The target is a hydrolase from Actinomycetes.

Target sequence: MVRVLIHHGWTNRRQPDVWHRHLTSSLRQAGHQVIYPQFPSTDNPILAEWQELLIAELGHLKEAGEGETVMIAHSLGCVNWMQAAASGLIDEPVDRLLLVAPADPKLLGDVPGVDLDLKKTATRDAILSSATSITLVGSDGDPWIPDGIDQTFGRHLGIESVVIPGAKHLSLADGWGYWQGVIDWVLDPNADITVR

Starting nanobody, numbered sequentially along the chain: QVQLQESGGGSVQAGGSLRLSCVASGSSSRFTVIDWYRQAPGKQRELVAGIFAGGTTWYGDFVKGRFTISRDNAKNTVYLQMDSLKPEDTAVYYCAALLVVGPPFPYEYWGHGTQVTVSS

All structures and outcomes described here are computed rather than measured, and real binding may differ.

## Step 1: F105Y

F105Y, in the binder's CDR3, leaves the modelled interface essentially unchanged. Phenylalanine rests against target helix residues L128 and S129, while tyrosine keeps only L128. Elsewhere, binder T56 gains a backbone hydrogen bond to target E160. The added hydroxyl appears to offer no net benefit, and the starting design remains the running best.

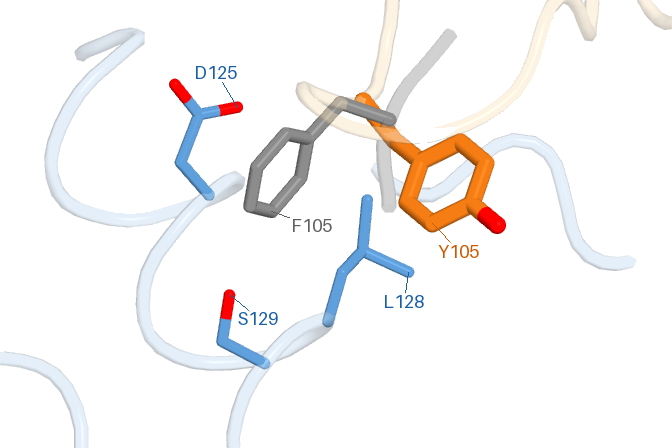
F105Y beside target D125, L128 and S129, with the old side chain in gray, the new one in orange and target residues in blue. These views use one predicted model apiece and draw its polar contacts as dashes; the description keeps to bonds found in a majority of the models.

## Step 2: V33Y

With V33Y in CDR1, the modelled interface deteriorates sharply. The compact valine lies against target R155, but the tyrosine variant cannot be placed reliably on the target. A large ring probably does not fit beside this arginine, which binder D35, Y37, L47 and W58 also surround. V33 is retained.

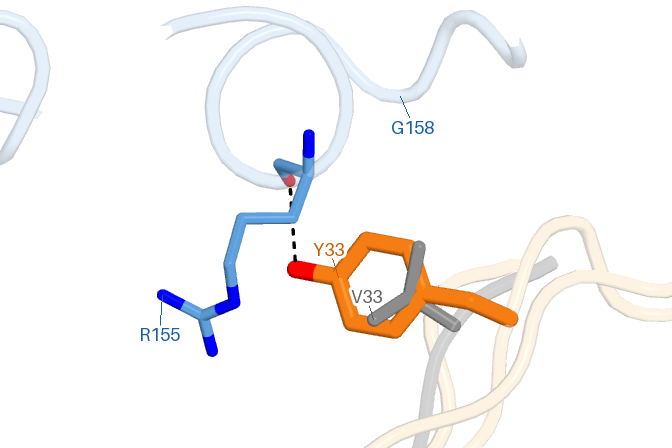
V33Y with target R155 and G158.

## Step 3: T56L and P104F

T56L in CDR2 and P104F in CDR3 are together strongly disfavored by the calculation. Threonine touches target D150 and hydrogen-bonds to E160, whereas the proline has no consistent partner. The variant has no dependable binding mode. Leucine removes a hydroxyl from an acidic patch, and phenylalanine may reshape CDR3, but their effects cannot be separated. Neither is kept.

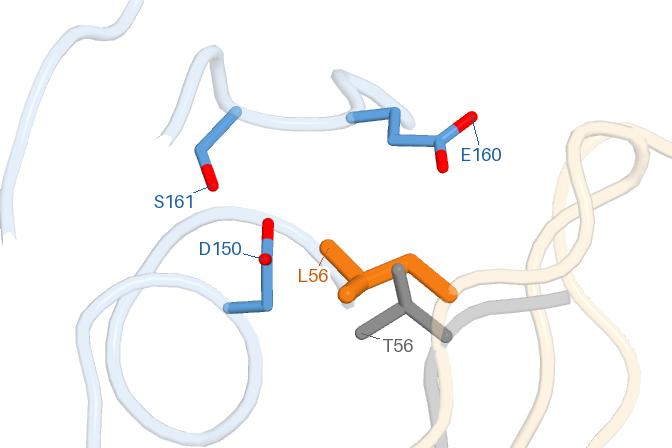
T56L with target D150, E160 and S161.

## Step 4: W58E

The CDR2 edit W58E makes the modelled interface deteriorate severely. Tryptophan covers target helix residues D150, Q151 and R155; with glutamate, the model settles on no clear arrangement. Although glutamate could in principle pair with R155, it gives up a broad aromatic surface and brings negative charge near D150, which likely costs more. The edit is dropped.

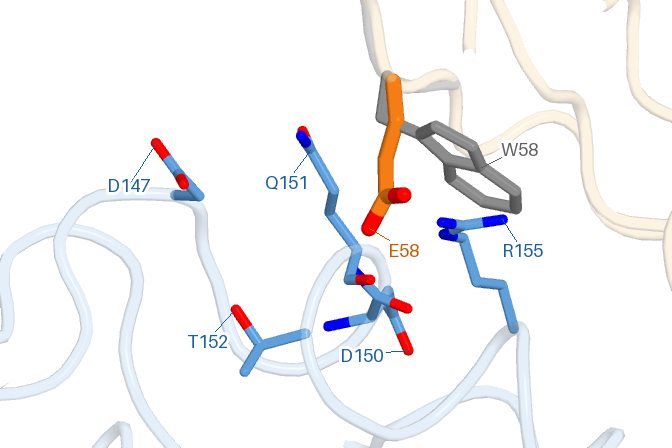
W58E in superimposed models, with target D147, D150, Q151 and R155.

## Step 5: F52I and P104Q

The calculation heavily disfavors F52I in CDR2 combined with P104Q in CDR3. Binder F52 spans target D150, G154, G158, I159 and E160, where a helix gives way to a loop, while P104 has no stable contact. The variant's placement is uncertain. Branched isoleucine may be a poor substitute for a flat ring lying over glycines, though P104Q could also contribute. Both edits are discarded.

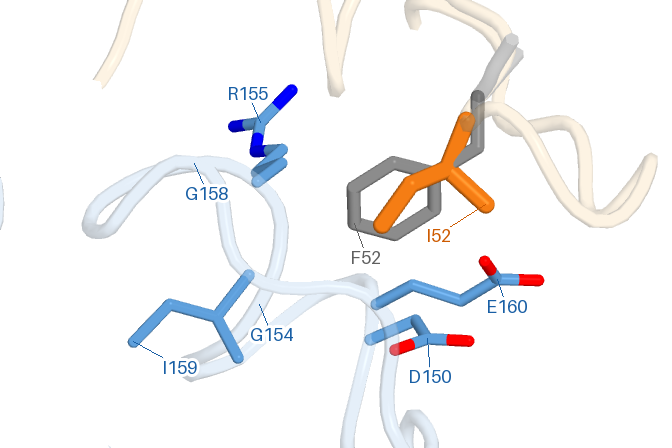
F52I with target D150, G154, G158, I159 and E160.

## Step 6: F105D

F105D in CDR3 is disfavored by the calculation. The phenylalanine's contacts with target L128 and S129 disappear, and aspartate finds no lasting replacement. A short, negatively charged side chain is plausibly ill suited to a surface presenting nonpolar L128 and acidic D125. The running best is still the starting design.

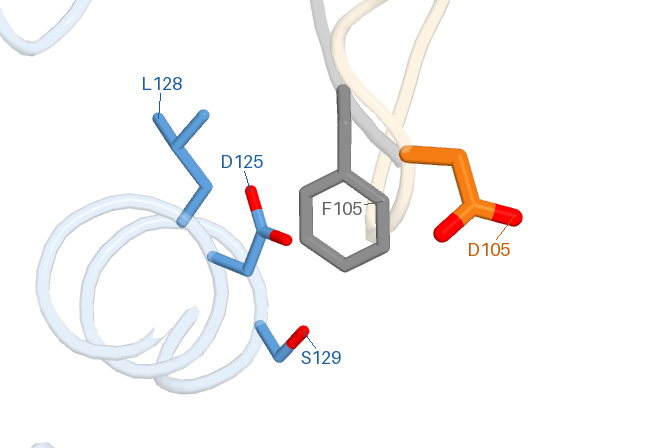
F105D with target D125, L128 and S129.

## Step 7: W58Y and F105H

With W58Y in CDR2 and F105H in CDR3, the modelled interface improves. Tyrosine covers the same target residues as tryptophan, D150, Q151 and R155, so a smaller aromatic ring seems sufficient. Histidine leaves target L128 and S129 and only grazes D125. Binder T56 also gains a backbone hydrogen bond to target E160, but that bond appeared in step 1 without benefit. The contacts do not clearly explain the gain, and neither edit can be credited alone. Both enter the running best.

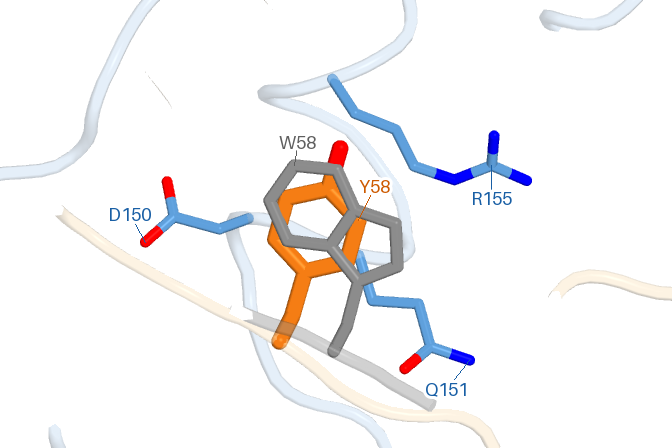
W58Y with target D150, Q151 and R155.

## Step 8: T32N

The calculation favors T32N in CDR1. Threonine simply rests on target loop residue G158; asparagine preserves that contact and adds a hydrogen bond to the glycine's backbone. Glycine leaves its main chain accessible, and the longer amide probably reaches it more easily than threonine's hydroxyl does. Binder P106 also picks up contacts with target R124 and D125. N32 is carried forward.

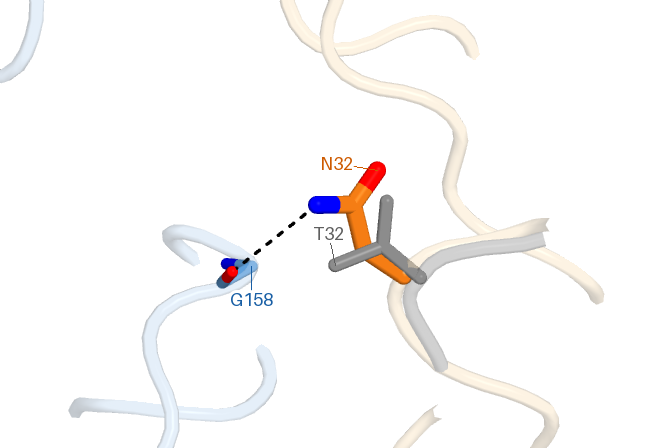
T32N with target G158.

## Step 9: T56D

After T56D in CDR2, the modelled interface deteriorates markedly. Threonine lies against target E160 and hydrogen-bonds to it through both side chain and backbone. The aspartate variant yields no trustworthy complex. Repulsion is the likely cause, since a carboxylate replaces a neutral hydrogen-bond donor close to target D150 and E160. The running best keeps threonine.

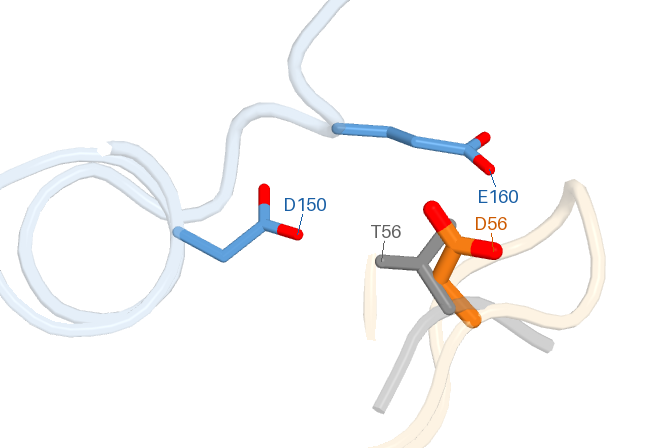
T56D with target D150 and E160.

## Step 10: E108P

E108P in CDR3 is strongly disfavored. Glutamate forms a salt bridge with target helix residue R124, which proline hardly reaches. Binder P106 also loses its contact with R124, and binder P104 loses one with target L128. This suggests that the charge pair helps hold CDR3 against the helix, although proline's backbone restriction may itself distort the loop. E108 stays.

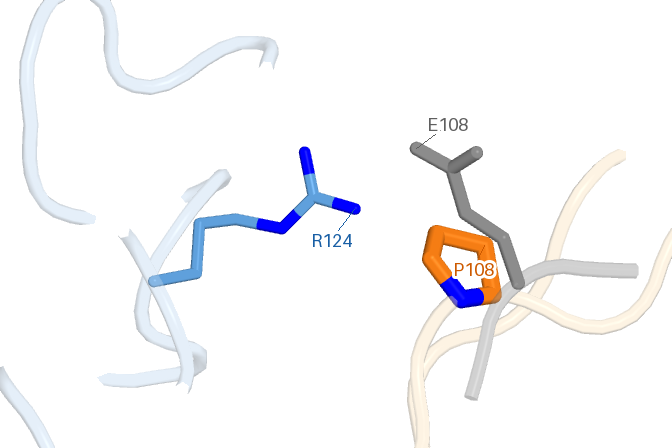
E108P with target R124.

## Step 11: P106Y

The modelled interface deteriorates with P106Y in CDR3. Proline sits against target R124, D125 and L128. Tyrosine keeps R124 and L128, extends to T121, and hydrogen-bonds to both R124 and the T121 backbone. Meanwhile, binder P104 shifts from target L128 to D125. The new bonds would not suggest a loss; proline's rigidity and compact fit may matter more. The edit is not adopted.

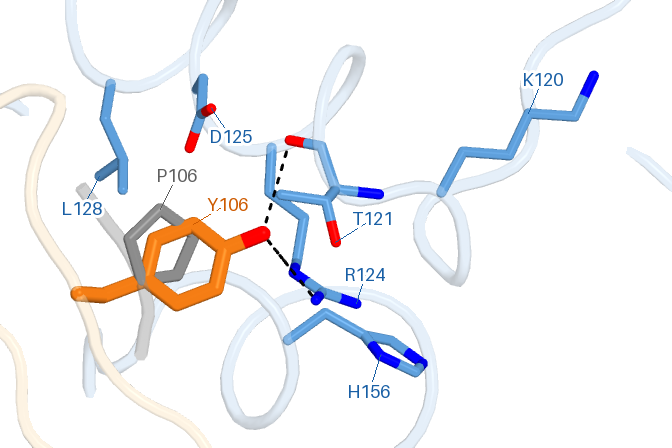
P106Y with target T121, R124, D125 and L128.

## Step 12: Y58P and Y59R

The adjacent CDR2 edits Y58P and Y59R are disfavored by a wide margin. Binder Y58 covers target D150, Q151 and R155, while Y59 only brushes Q151. The model cannot position the variant with confidence. Proline removes the aromatic face and may disturb the binder's strand, but the arginine's share in the result is unknown. Both tyrosines remain.

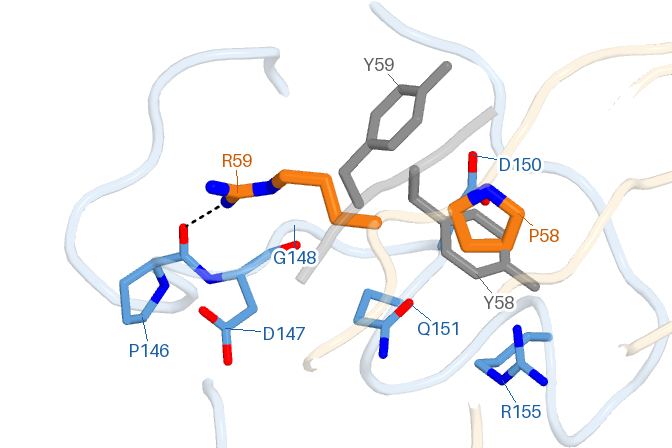
Y58P and Y59R with target D147, D150, Q151 and R155.

## Step 13: T56N

T56N in CDR2 improves the modelled interface. Threonine's hydrogen bonds go only to target E160. Asparagine gives up the side-chain bond there, keeps the backbone bond and packing, and adds hydrogen bonds to target D150 and the S161 backbone. Binder G55 gains a backbone bond to target E160, while binder P106 loses contact with D125. Asparagine resembles the aspartate of step 9 in shape, so the contrast points to a neutral donor suiting this acidic patch. N56 joins the running best.

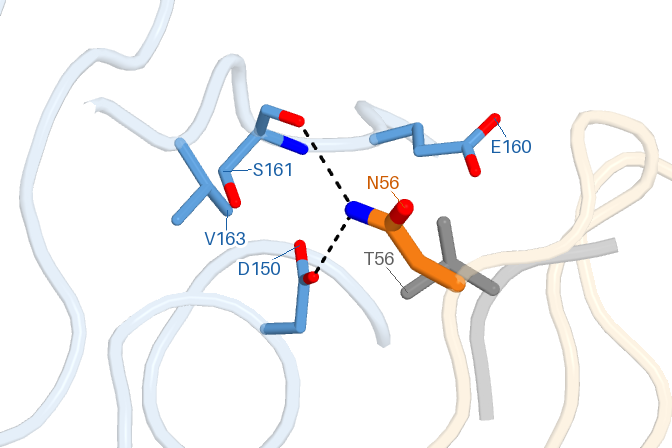
T56N with target D150, E160 and S161.

## Step 14: D35L

D35L, in CDR1, causes the modelled interface to deteriorate greatly. Aspartate forms a salt bridge with target R155, and with leucine no convincing binding mode emerges. The binder encloses this arginine, so removing its counter-charge probably leaves a positive group poorly compensated within the interface. D35 is kept.

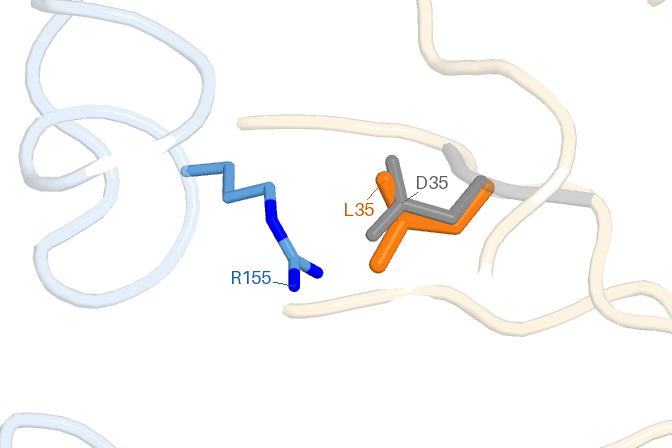
D35L in superimposed models, with target R155.

## Step 15: F52Y

The calculation strongly disfavors F52Y in CDR2. Phenylalanine lies across target D150, G154, R155, I159 and E160. With tyrosine the binder docks differently, and the ring meets target G141, P146 and G148, hydrogen-bonding to the G141 backbone. The original site may have no room or partner for the hydroxyl, and the new bond belongs to a poorer arrangement. The running best is unchanged.

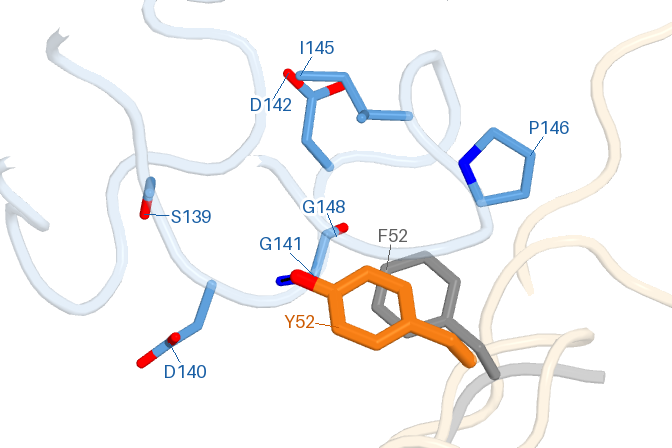
F52Y in superimposed models, with target G141, P146 and G148.

## Step 16: F52I and P106V

With F52I in CDR2 and P106V in CDR3, the modelled interface deteriorates substantially. The binder again adopts another orientation. Its position 52 leaves the patch around target G154 for G141 and D147, and its position 106 leaves target R124 and L128 for W144. Neither edit is isolated, but the result agrees with the other variants at both positions in suggesting that phenylalanine and proline fit best. Both edits are set aside.

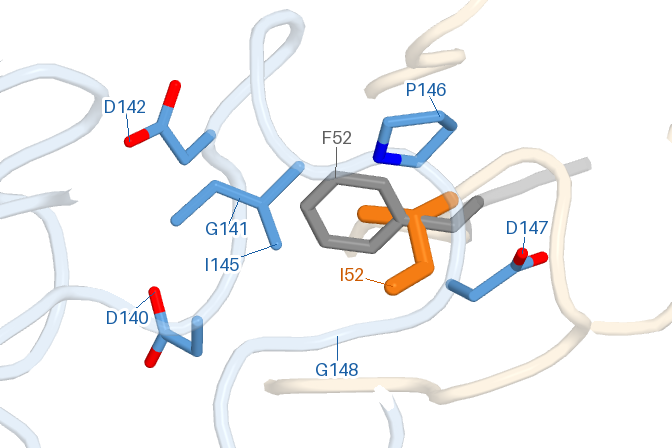
F52I in superimposed models, with target G141, P146 and D147.

## The final design

The best design overall comes from step 13 and carries T32N, T56N, W58Y and F105H. The calculation favors it far above the starting design and predicts its interface with confidence.

Final sequence: QVQLQESGGGSVQAGGSLRLSCVASGSSSRFNVIDWYRQAPGKQRELVAGIFAGGNTYYGDFVKGRFTISRDNAKNTVYLQMDSLKPEDTAVYYCAALLVVGPPHPYEYWGHGTQVTVSS

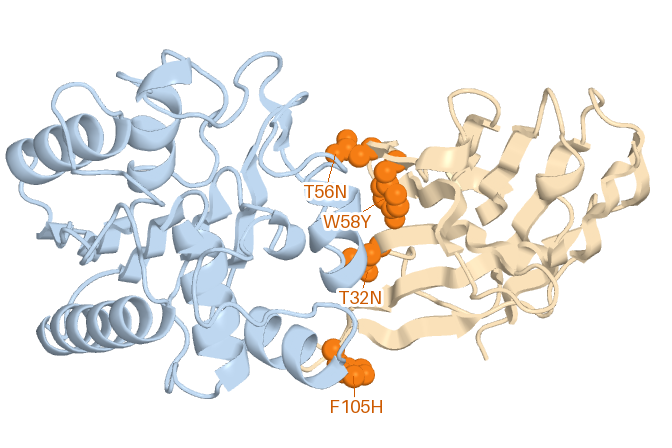
The whole final complex, with the target in pale blue, the binder in pale orange and the side chains that differ from the start as orange spheres.

## What the target wants from a binder

The predictions favor a binder that closely surrounds target R155, with an acidic partner at binder position 35, a compact side chain at 33 and an aromatic ring at 58. Framework Y37 adds a hydrogen bond to the arginine, and L47 lies against it. Beside target G154 and I159, phenylalanine is preferred at binder position 52.

Along the target's D150 and G158 to S161 edge, the predictions favor neutral amides. Binder N32 reaches the G158 backbone and N56 links D150 with S161, while the backbones of binder G54, G55 and N56 hydrogen-bond to target E160.

On the other contacted helix, the favored arrangement pairs binder E108 with target R124 and rests P106 on R124 and L128. Binder position 105 is more tolerant, accepting phenylalanine, tyrosine or histidine, and the histidine hydrogen-bonds to target D125 in the final model.

The calculations argue against acidic side chains at binder positions 56, 58 and 105, bulky rings at 33 and 106, even a small addition to the ring of F52, and the loss of either salt bridge to the target's arginines.